Nanobody design against ribonuclease P protein subunit p14

An arginine on a strand, with tyrosines for company, is the most distinctive residue of this site on ribonuclease P protein subunit p14 from Gadoidei. Much of the remaining surface is leucine-rich. The binder is a nanobody, and all structures and binding outcomes here come from computation, with nothing measured.

Target sequence, possibly a single domain: MQPAIFERVVVKNSPVYQYMKVSLVLEHVQTKLTAVELKHLITTGLKSLYGEVGAAFPFDLLTFEEDTLTAVLRVYSRGLVRLWSSLTLLGFFQQQRCAFRVLQVSPYLLSLTGNSRDLTLD

Starting nanobody: EVQLVESGGGLVQAGESLRLSCAASGSIANAAEAGWYRQPPGKQREGVAAIDDLGYPDYAESVKGRFAISKANAKNTVYLQMNSLRPEDTAVYYCKVIKDYREYWGQGTQVTVSS

Here is the predicted structure of the unmutated complex.
């Protein structure tokens, strides 16, 4: 009989990625912003806080709704704090005040991108 | 724009298997997500399985070990192999693709598992 030692076969449960749902609030509510401009803004924030090394920190923009300025980002788990800090400290876009709000953070893609939003129309 | 068409649903008995297919009208090789969601009767839609552009799958806890997602980029198709089906797996199953910062959804296919 094997000993009563229970050793789980470890399937790595540490998540590789973290997903962040964020919204961008702009001083001038009629300002339009594309997904490319949003990526550049976030990259600028990383560079501002962490220098040229920060500009090379990888993150992905998965979705961006231009009407609500709401986005889902993906980043390696080890980069989450850097990304979050940079978003929190960003205060300007094209010479107007702005602010990011972090709405949700999850290691699980399924919890953010298909949740209860329900698909009313498209 | 991407159009998605699901197929492979139907009525099966508990313990049986089904394979769902989702054919995309365009390339899904660079899609940030290709996945399956389901809406059980009287419940909200919930995630089932997804695979990202690097090939990493993610599964709901309720289906781990029973369902397997795969993606055939050359055929622009996402598959969901569903084994050991249970009555609680009964739902309309929807394909979703995230591409070019947008979400695209199929019309759904009914899966019914009887005891």
């Amino acid at each position: 009989m094997q000993p009563a030692i229970f050793e789980r076969v470890v399937v790595k449960n540490s998540p590789v990625y973290q997903y962040m749902k964020v919204s961008l609030v702009l001083e001038h509510v009629q300002t339009k912003l594309t997904a490319v401009e949003l990526k550049h803004l976030i990259t600028t924030g990383l560079k501002s806080l962490y220098g040229e090394v920060g500009a090379a920190f990888p993150f992905d923009l998965l979705t961006f709704e231009e009407d609500t300025l709401t986005a889902v980002l993906r980043v390696y788990s080890r980069g989450l704090v850097r990304l979050w800090s940079s978003l929190t400290l960003l205060g300007f876009f094209q010479q107007q005040r702005c602010a990011f709000r972090v709405l949700q953070v999850s290691p699980y893609l399924l919890s953010l991108t298909g949740n209860s939003r329900d698909l009313t129309l498209d | 724009e991407v159009q998605l068409v699901e197929s492979g649903g139907g009525l099966v008995q508990a313990g049986e298997s089904l394979r769902l297919s989702c054919a995309a009208s365009g390339s899904i090789a660079n899609a940030a997500e290709a996945g399956w969601y389901r809406q059980p009767p009287g419940k909200q839609r919930e995630g089932v399985a997804a695979i990202d552009d690097l090939g990493y799958p993610d599964y709901a806890e309720s289906v781990k070990g029973r369902f397997a997602i795969s993606k055939a980029n050359a055929k622009n198709t996402v598959y969901l192999q569903m084994n050991s089906l249970r009555p609680e797996d009964t739902a309309v199953y929807y394909c979703k693709v995230i591409k070019d910062y947008r979400e695209y959804w199929g019309q759904g296919t009914q899966v019914t598992v009887s005891s």

Numbering runs sequentially along each chain, without an antibody scheme. Initially, the binder's D52 and D53 form salt bridges with that arginine, target R74. Binder E33, Y37, A50 and D58 meet the target's helical L109 and L110, while CDR3 lies along the strand from L61 to F64. Each step is compared with the parent sequence, meaning the best design so far. All changes are in the binder.

Step 1. A50V/D58I greatly reduces predicted binding. In the parent sequence, both CDR2 residues touch target L110, and D58 also hydrogen-bonds to the backbone of L109. The variant cannot be placed reliably on the target. Valine may crowd L110, and isoleucine cannot make the hydrogen bond, but their effects are not separated here.

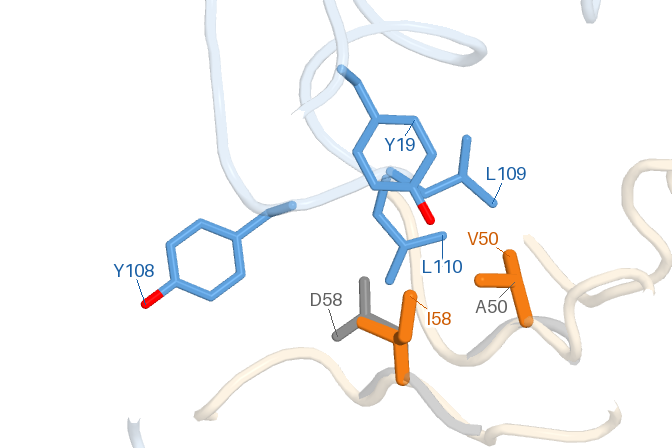
A50V/D58I laid onto the earlier design's pose near target Y108, L109 and L110, with old side chains gray, new ones orange and target residues blue. Only one of the repeated predictions is pictured each time, with dashes for its possible hydrogen bonds; the description keeps to bonds found in a majority of the models.

Step 2. With D58E, predicted binding is improved. Glutamate keeps the hydrogen bond to the target's L109 backbone and the contact with L110, while adding a bond to the L110 backbone and contact with Y108. Its extra methylene probably lets the carboxylate reach backbone NH groups at the start of the helix. This becomes the parent sequence.

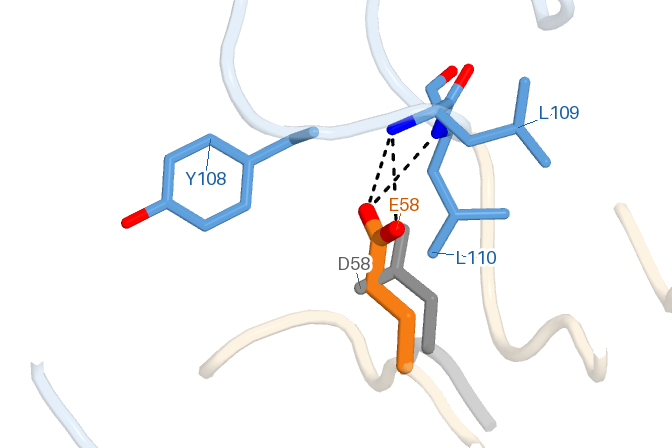
D58E beside target Y108, L109 and L110.

Step 3. Y101A is predicted to bind far worse. This CDR3 tyrosine rests against target A35, L61 and T63, and its backbone hydrogen-bonds to that of F64. With alanine, no dependable binding arrangement emerges, suggesting that the ring helps anchor the loop.

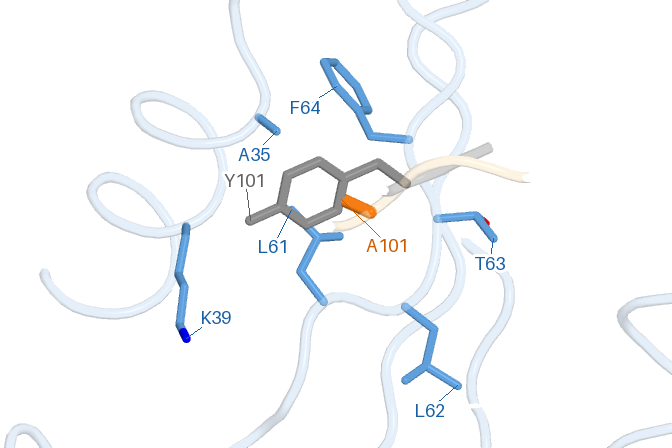
Y101A with target A35, K39 and L61 through F64.

Step 4. Y101R reduces predicted binding. Arginine still reaches target A35 and L61 and touches L62, but the T63 contact and F64 backbone bond disappear, as does the contact between binder I98 and target L62. A flexible, charged chain seems a poor substitute for a flat ring here.

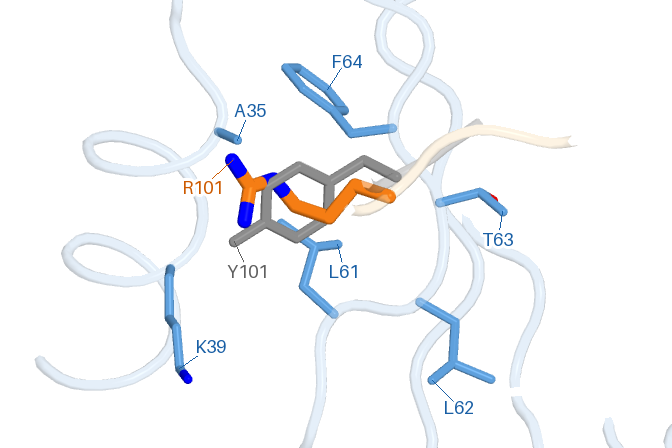
Y101R with target A35, K39 and L61 through F64.

Step 5. Y56G leaves predicted binding essentially unchanged. Neither residue holds a steady target contact from this CDR2 position. Elsewhere, binder D52 gains bonds to target Y19 and R74, and binder Q44 meets S116, while I98 loses target L62. These shifts bring no net benefit, so Y56 stays.

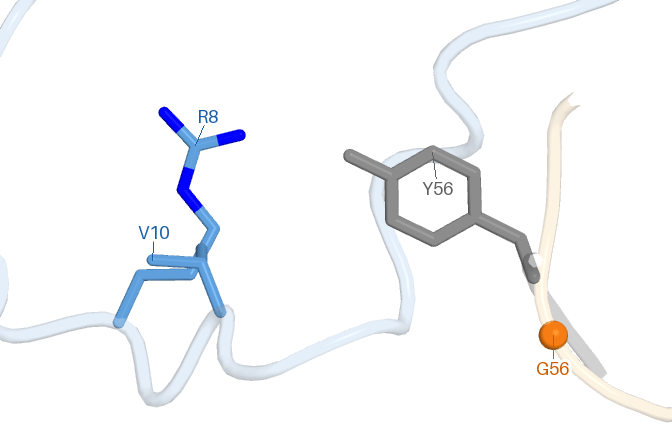
Y56G with target R8 and V10.

Step 6. After Y101F, predicted binding is about the same. Phenylalanine preserves the contacts with target A35 and L61 and the F64 backbone bond, though it loses T63. The hydroxyl appears dispensable as long as the ring remains. The parent sequence keeps tyrosine.

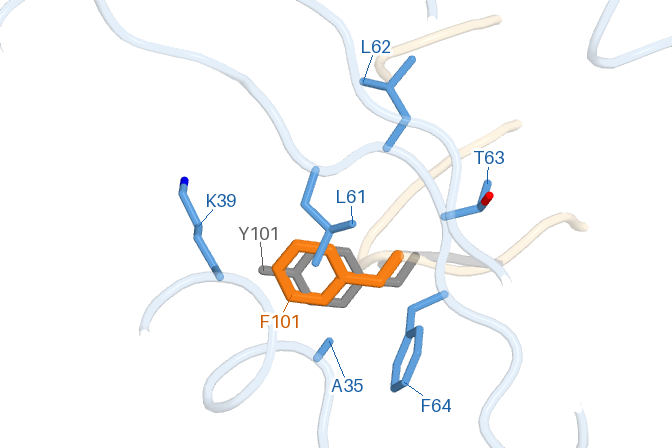
Y101F with target A35, K39 and L61 through F64.

Step 7. E33D/E103T is predicted to bind better. In CDR1, the shorter D33 still lies against target L109. In CDR3, E103 only grazes target T63, T113 and R117, and threonine grazes just T63. Binder Y37 loses its hydrogen bond to T113, and binder L54 its close contact with Y17. The contacts do not explain the gain, and neither change can be credited alone. Both enter the parent sequence.

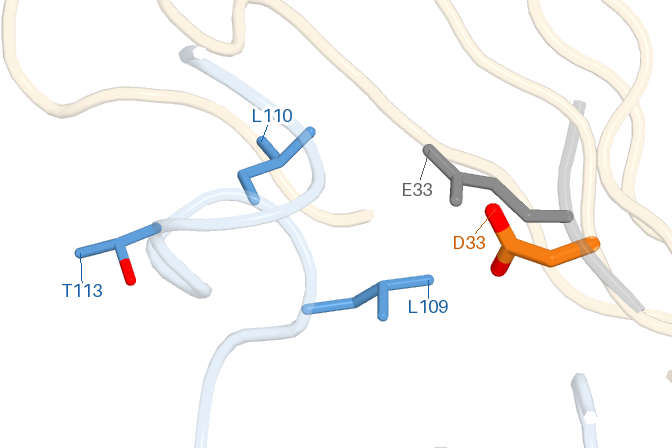
E33D near target L109, L110 and T113.

Step 8. Y101E sharply reduces predicted binding. In the current parent sequence, the tyrosine touches target K39 as well as A35 and L61. Glutamate forms a salt bridge with K39 but gives up A35, L61 and the F64 backbone bond. The charge pair, even with extra CDR2 contacts to target Y17 and L109, apparently cannot replace what the ring provides.

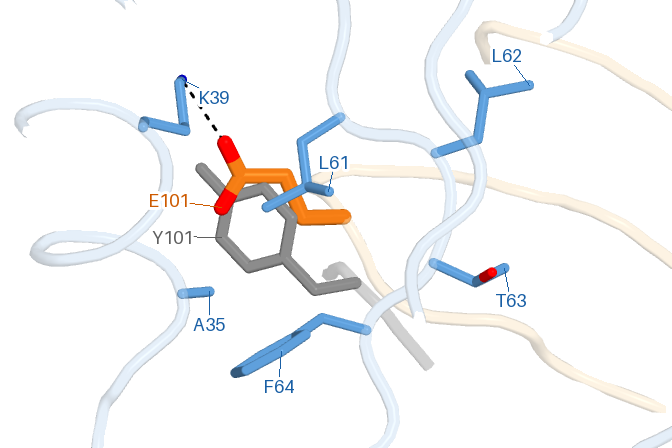
Y101E with target A35, K39 and L61 through F64.

Step 9. Y56S makes no real difference to predicted binding. Serine, like the tyrosine it replaces, has no persistent partner on the target. Together with the glycine result, this suggests a tolerant position, and the parent sequence stays as it is.

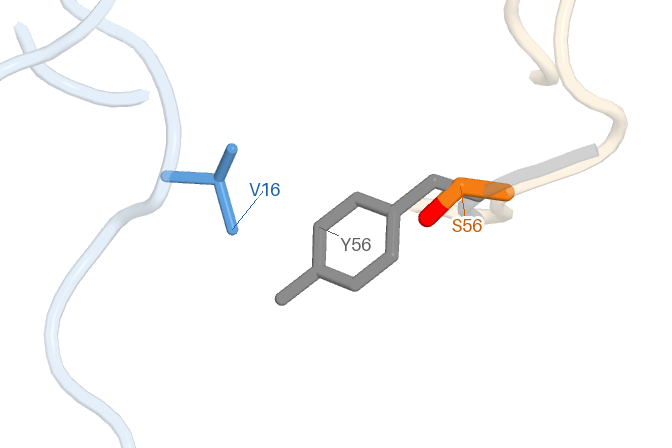
Y56S near target V16.

Step 10. With D52L, the nanobody is predicted to bind much worse. In this parent sequence, the CDR2 aspartate only brushes target Y17 and R74, while leucine brushes Y19 and L109. Binder L54 regains Y17, and I98 loses target L62. Such faint contacts hardly explain so large a drop. One possibility is that the negative charge complements R74 even without a steady salt bridge.

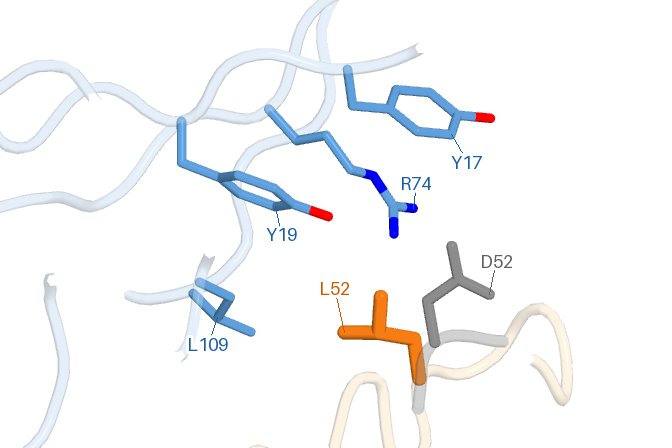
D52L among target Y17, Y19, R74 and L109.

Step 11. Predicted binding is greatly reduced by Y101R/R102Q. R101 keeps target L61 and the F64 backbone bond and adds L62, but loses A35 and brings its positive charge close to K39. Position 102 makes only glancing contacts, with target L62 and T63 before and L62 and F64 after. Repulsion from K39 is plausible and fits step 4, although R102Q may contribute too.

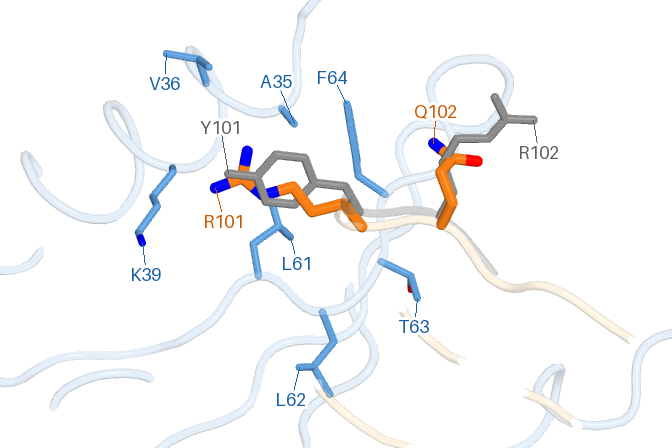
Y101R/R102Q with target A35, V36, K39 and L61 through F64.

Step 12. For A50S, predicted binding is effectively unchanged. Serine sits against target L110 just as alanine does. A small side chain seems adequate with or without a hydroxyl, and alanine is retained.

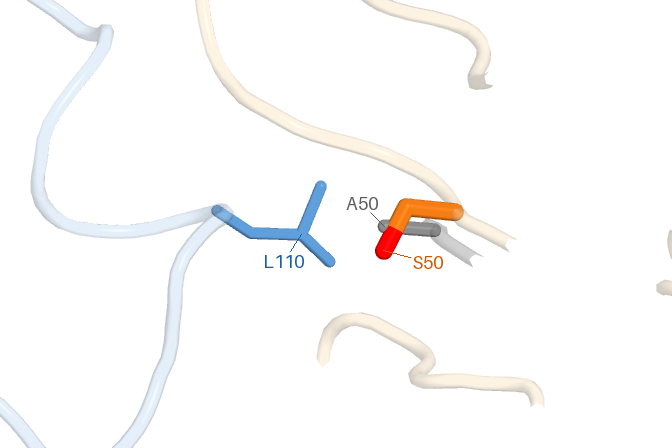
A50S beside target L110.

Step 13. K96Q/I98L is predicted to bind about as well as the parent sequence. K96, which hydrogen-bonds to target T113 in the starting design, has no steady contact by now, and glutamine only skims T113. Leucine at 98 covers target L62 and T63 as isoleucine does, consistent with either aliphatic shape suiting this strand. Neither CDR3 change is kept.

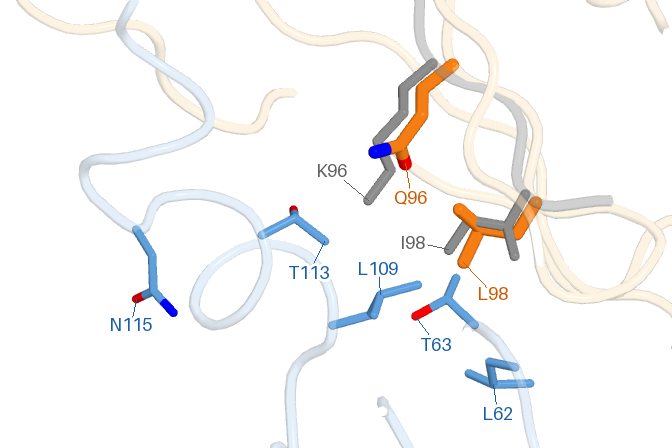
K96Q/I98L with target L62, T63, L109, T113 and N115.

Step 14. D33F reduces predicted binding. The ring keeps contact with target L109 and adds L110. Binder Y37, L54 and K96 also gain contacts, with target G114, Y17 and the T113 backbone respectively, while I98 loses target L62. The bulk may disturb how CDR3 sits, but the contacts give no clear explanation.

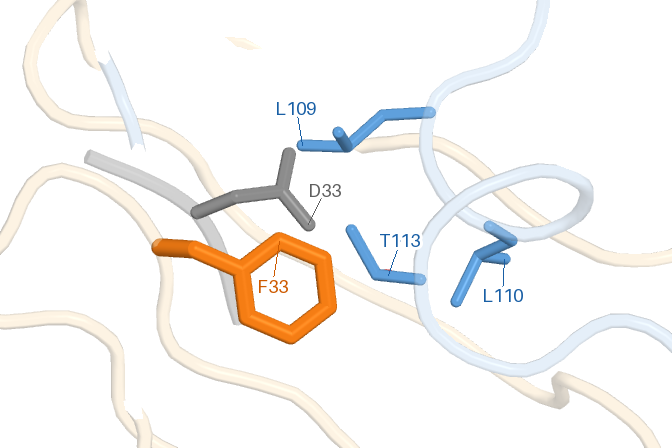
D33F near target L109, L110 and T113.

Step 15. Y101P is predicted to bind worse. The tyrosine's fit against target A35, K39 and L61 gives way to faint contacts with A35, V36 and L61, and the F64 backbone bond is lost. The nanobody shifts, gaining CDR2 contacts with target V16 and Y17 while I98 leaves T63. Proline has neither an aromatic ring nor a backbone NH, and both absences could matter beside this strand.

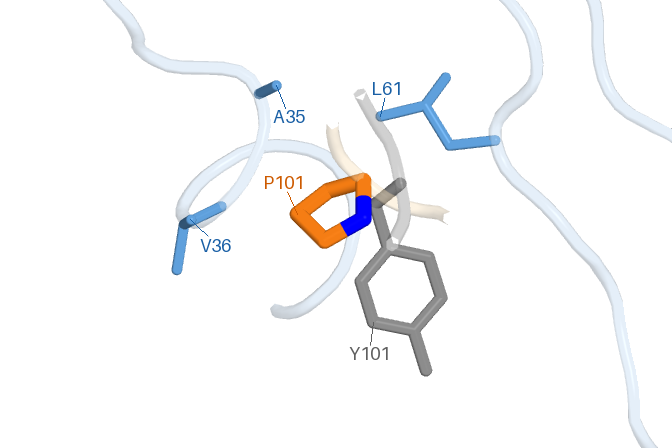
Y101P near target A35, V36 and L61, with the old binder laid onto the new pose.

Step 16. E58V causes a large reduction in predicted binding. Glutamate touches target Y108 and L110 and hydrogen-bonds to the L109 and L110 backbone, whereas the valine variant finds no credible docking position. Valine's side chain cannot accept those bonds. This suggests that the spot needs a polar acceptor despite the surrounding leucines, which also fits step 1.

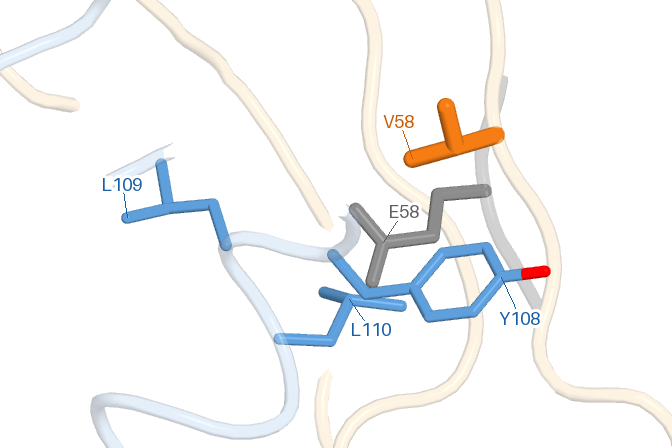
E58V beside target Y108, L109 and L110.

Step 17. L54R improves predicted binding. The CDR2 leucine makes only slight contact with target Y17, while arginine hydrogen-bonds to Y76. Binder D52 also gains a hydrogen bond to Y17 and a salt bridge with R74. The longer, polar side chain may help settle the loop against these strand residues, and the change is kept.

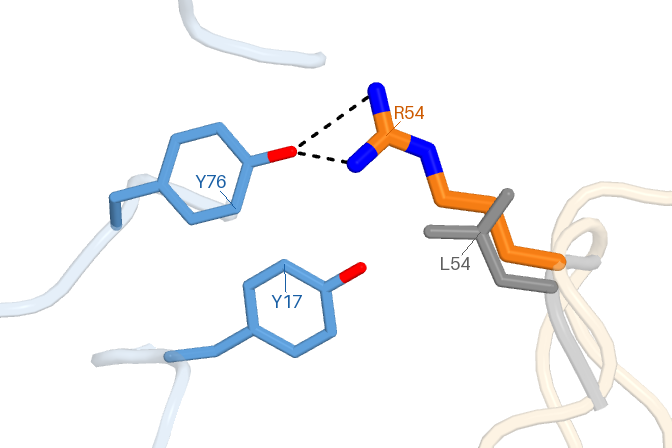
L54R with target Y17 and Y76.

The best design overall carries E33D/L54R/D58E/E103T. It is predicted to bind far better than the starting nanobody, and its interface is modelled with confidence.

Final nanobody: EVQLVESGGGLVQAGESLRLSCAASGSIANAADAGWYRQPPGKQREGVAAIDDRGYPEYAESVKGRFAISKANAKNTVYLQMNSLRPEDTAVYYCKVIKDYRTYWGQGTQVTVSS

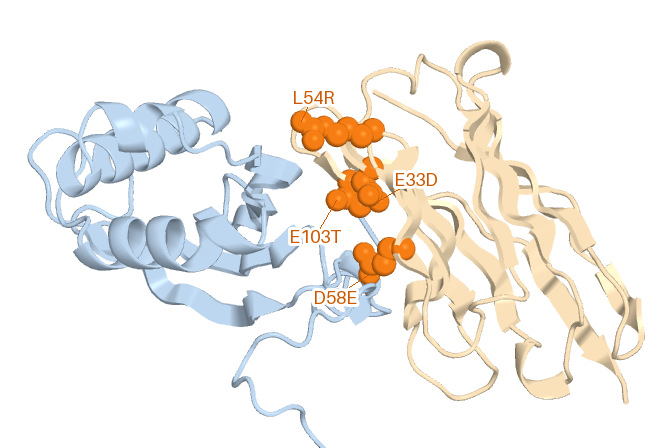
The final complex, with the target pale blue, the binder pale orange and side chains that differ from the start shown as orange spheres.

For this target, the predictions favor glutamate at binder position 58, bonding to the backbone of target L109 and L110, and an aromatic ring at 101, lying against target A35 and L61 while its backbone pairs with F64. They also favor a polar CDR2, with D52 toward target Y17 and R74, and R54 reaching Y76. D53 pairs with R74 too, though it is never varied.

Supporting contacts suit a small residue at binder position 50 and isoleucine or leucine at 98. Aspartate at 33 and threonine at 103 are favored as a pair. Position 56 looks permissive, although its tyrosine touches target V16 and Y17 in the final model. The predictions argue against aliphatic replacements for the acids at 52 and 58, a bulky ring at 33, and alanine, proline or charged residues at 101.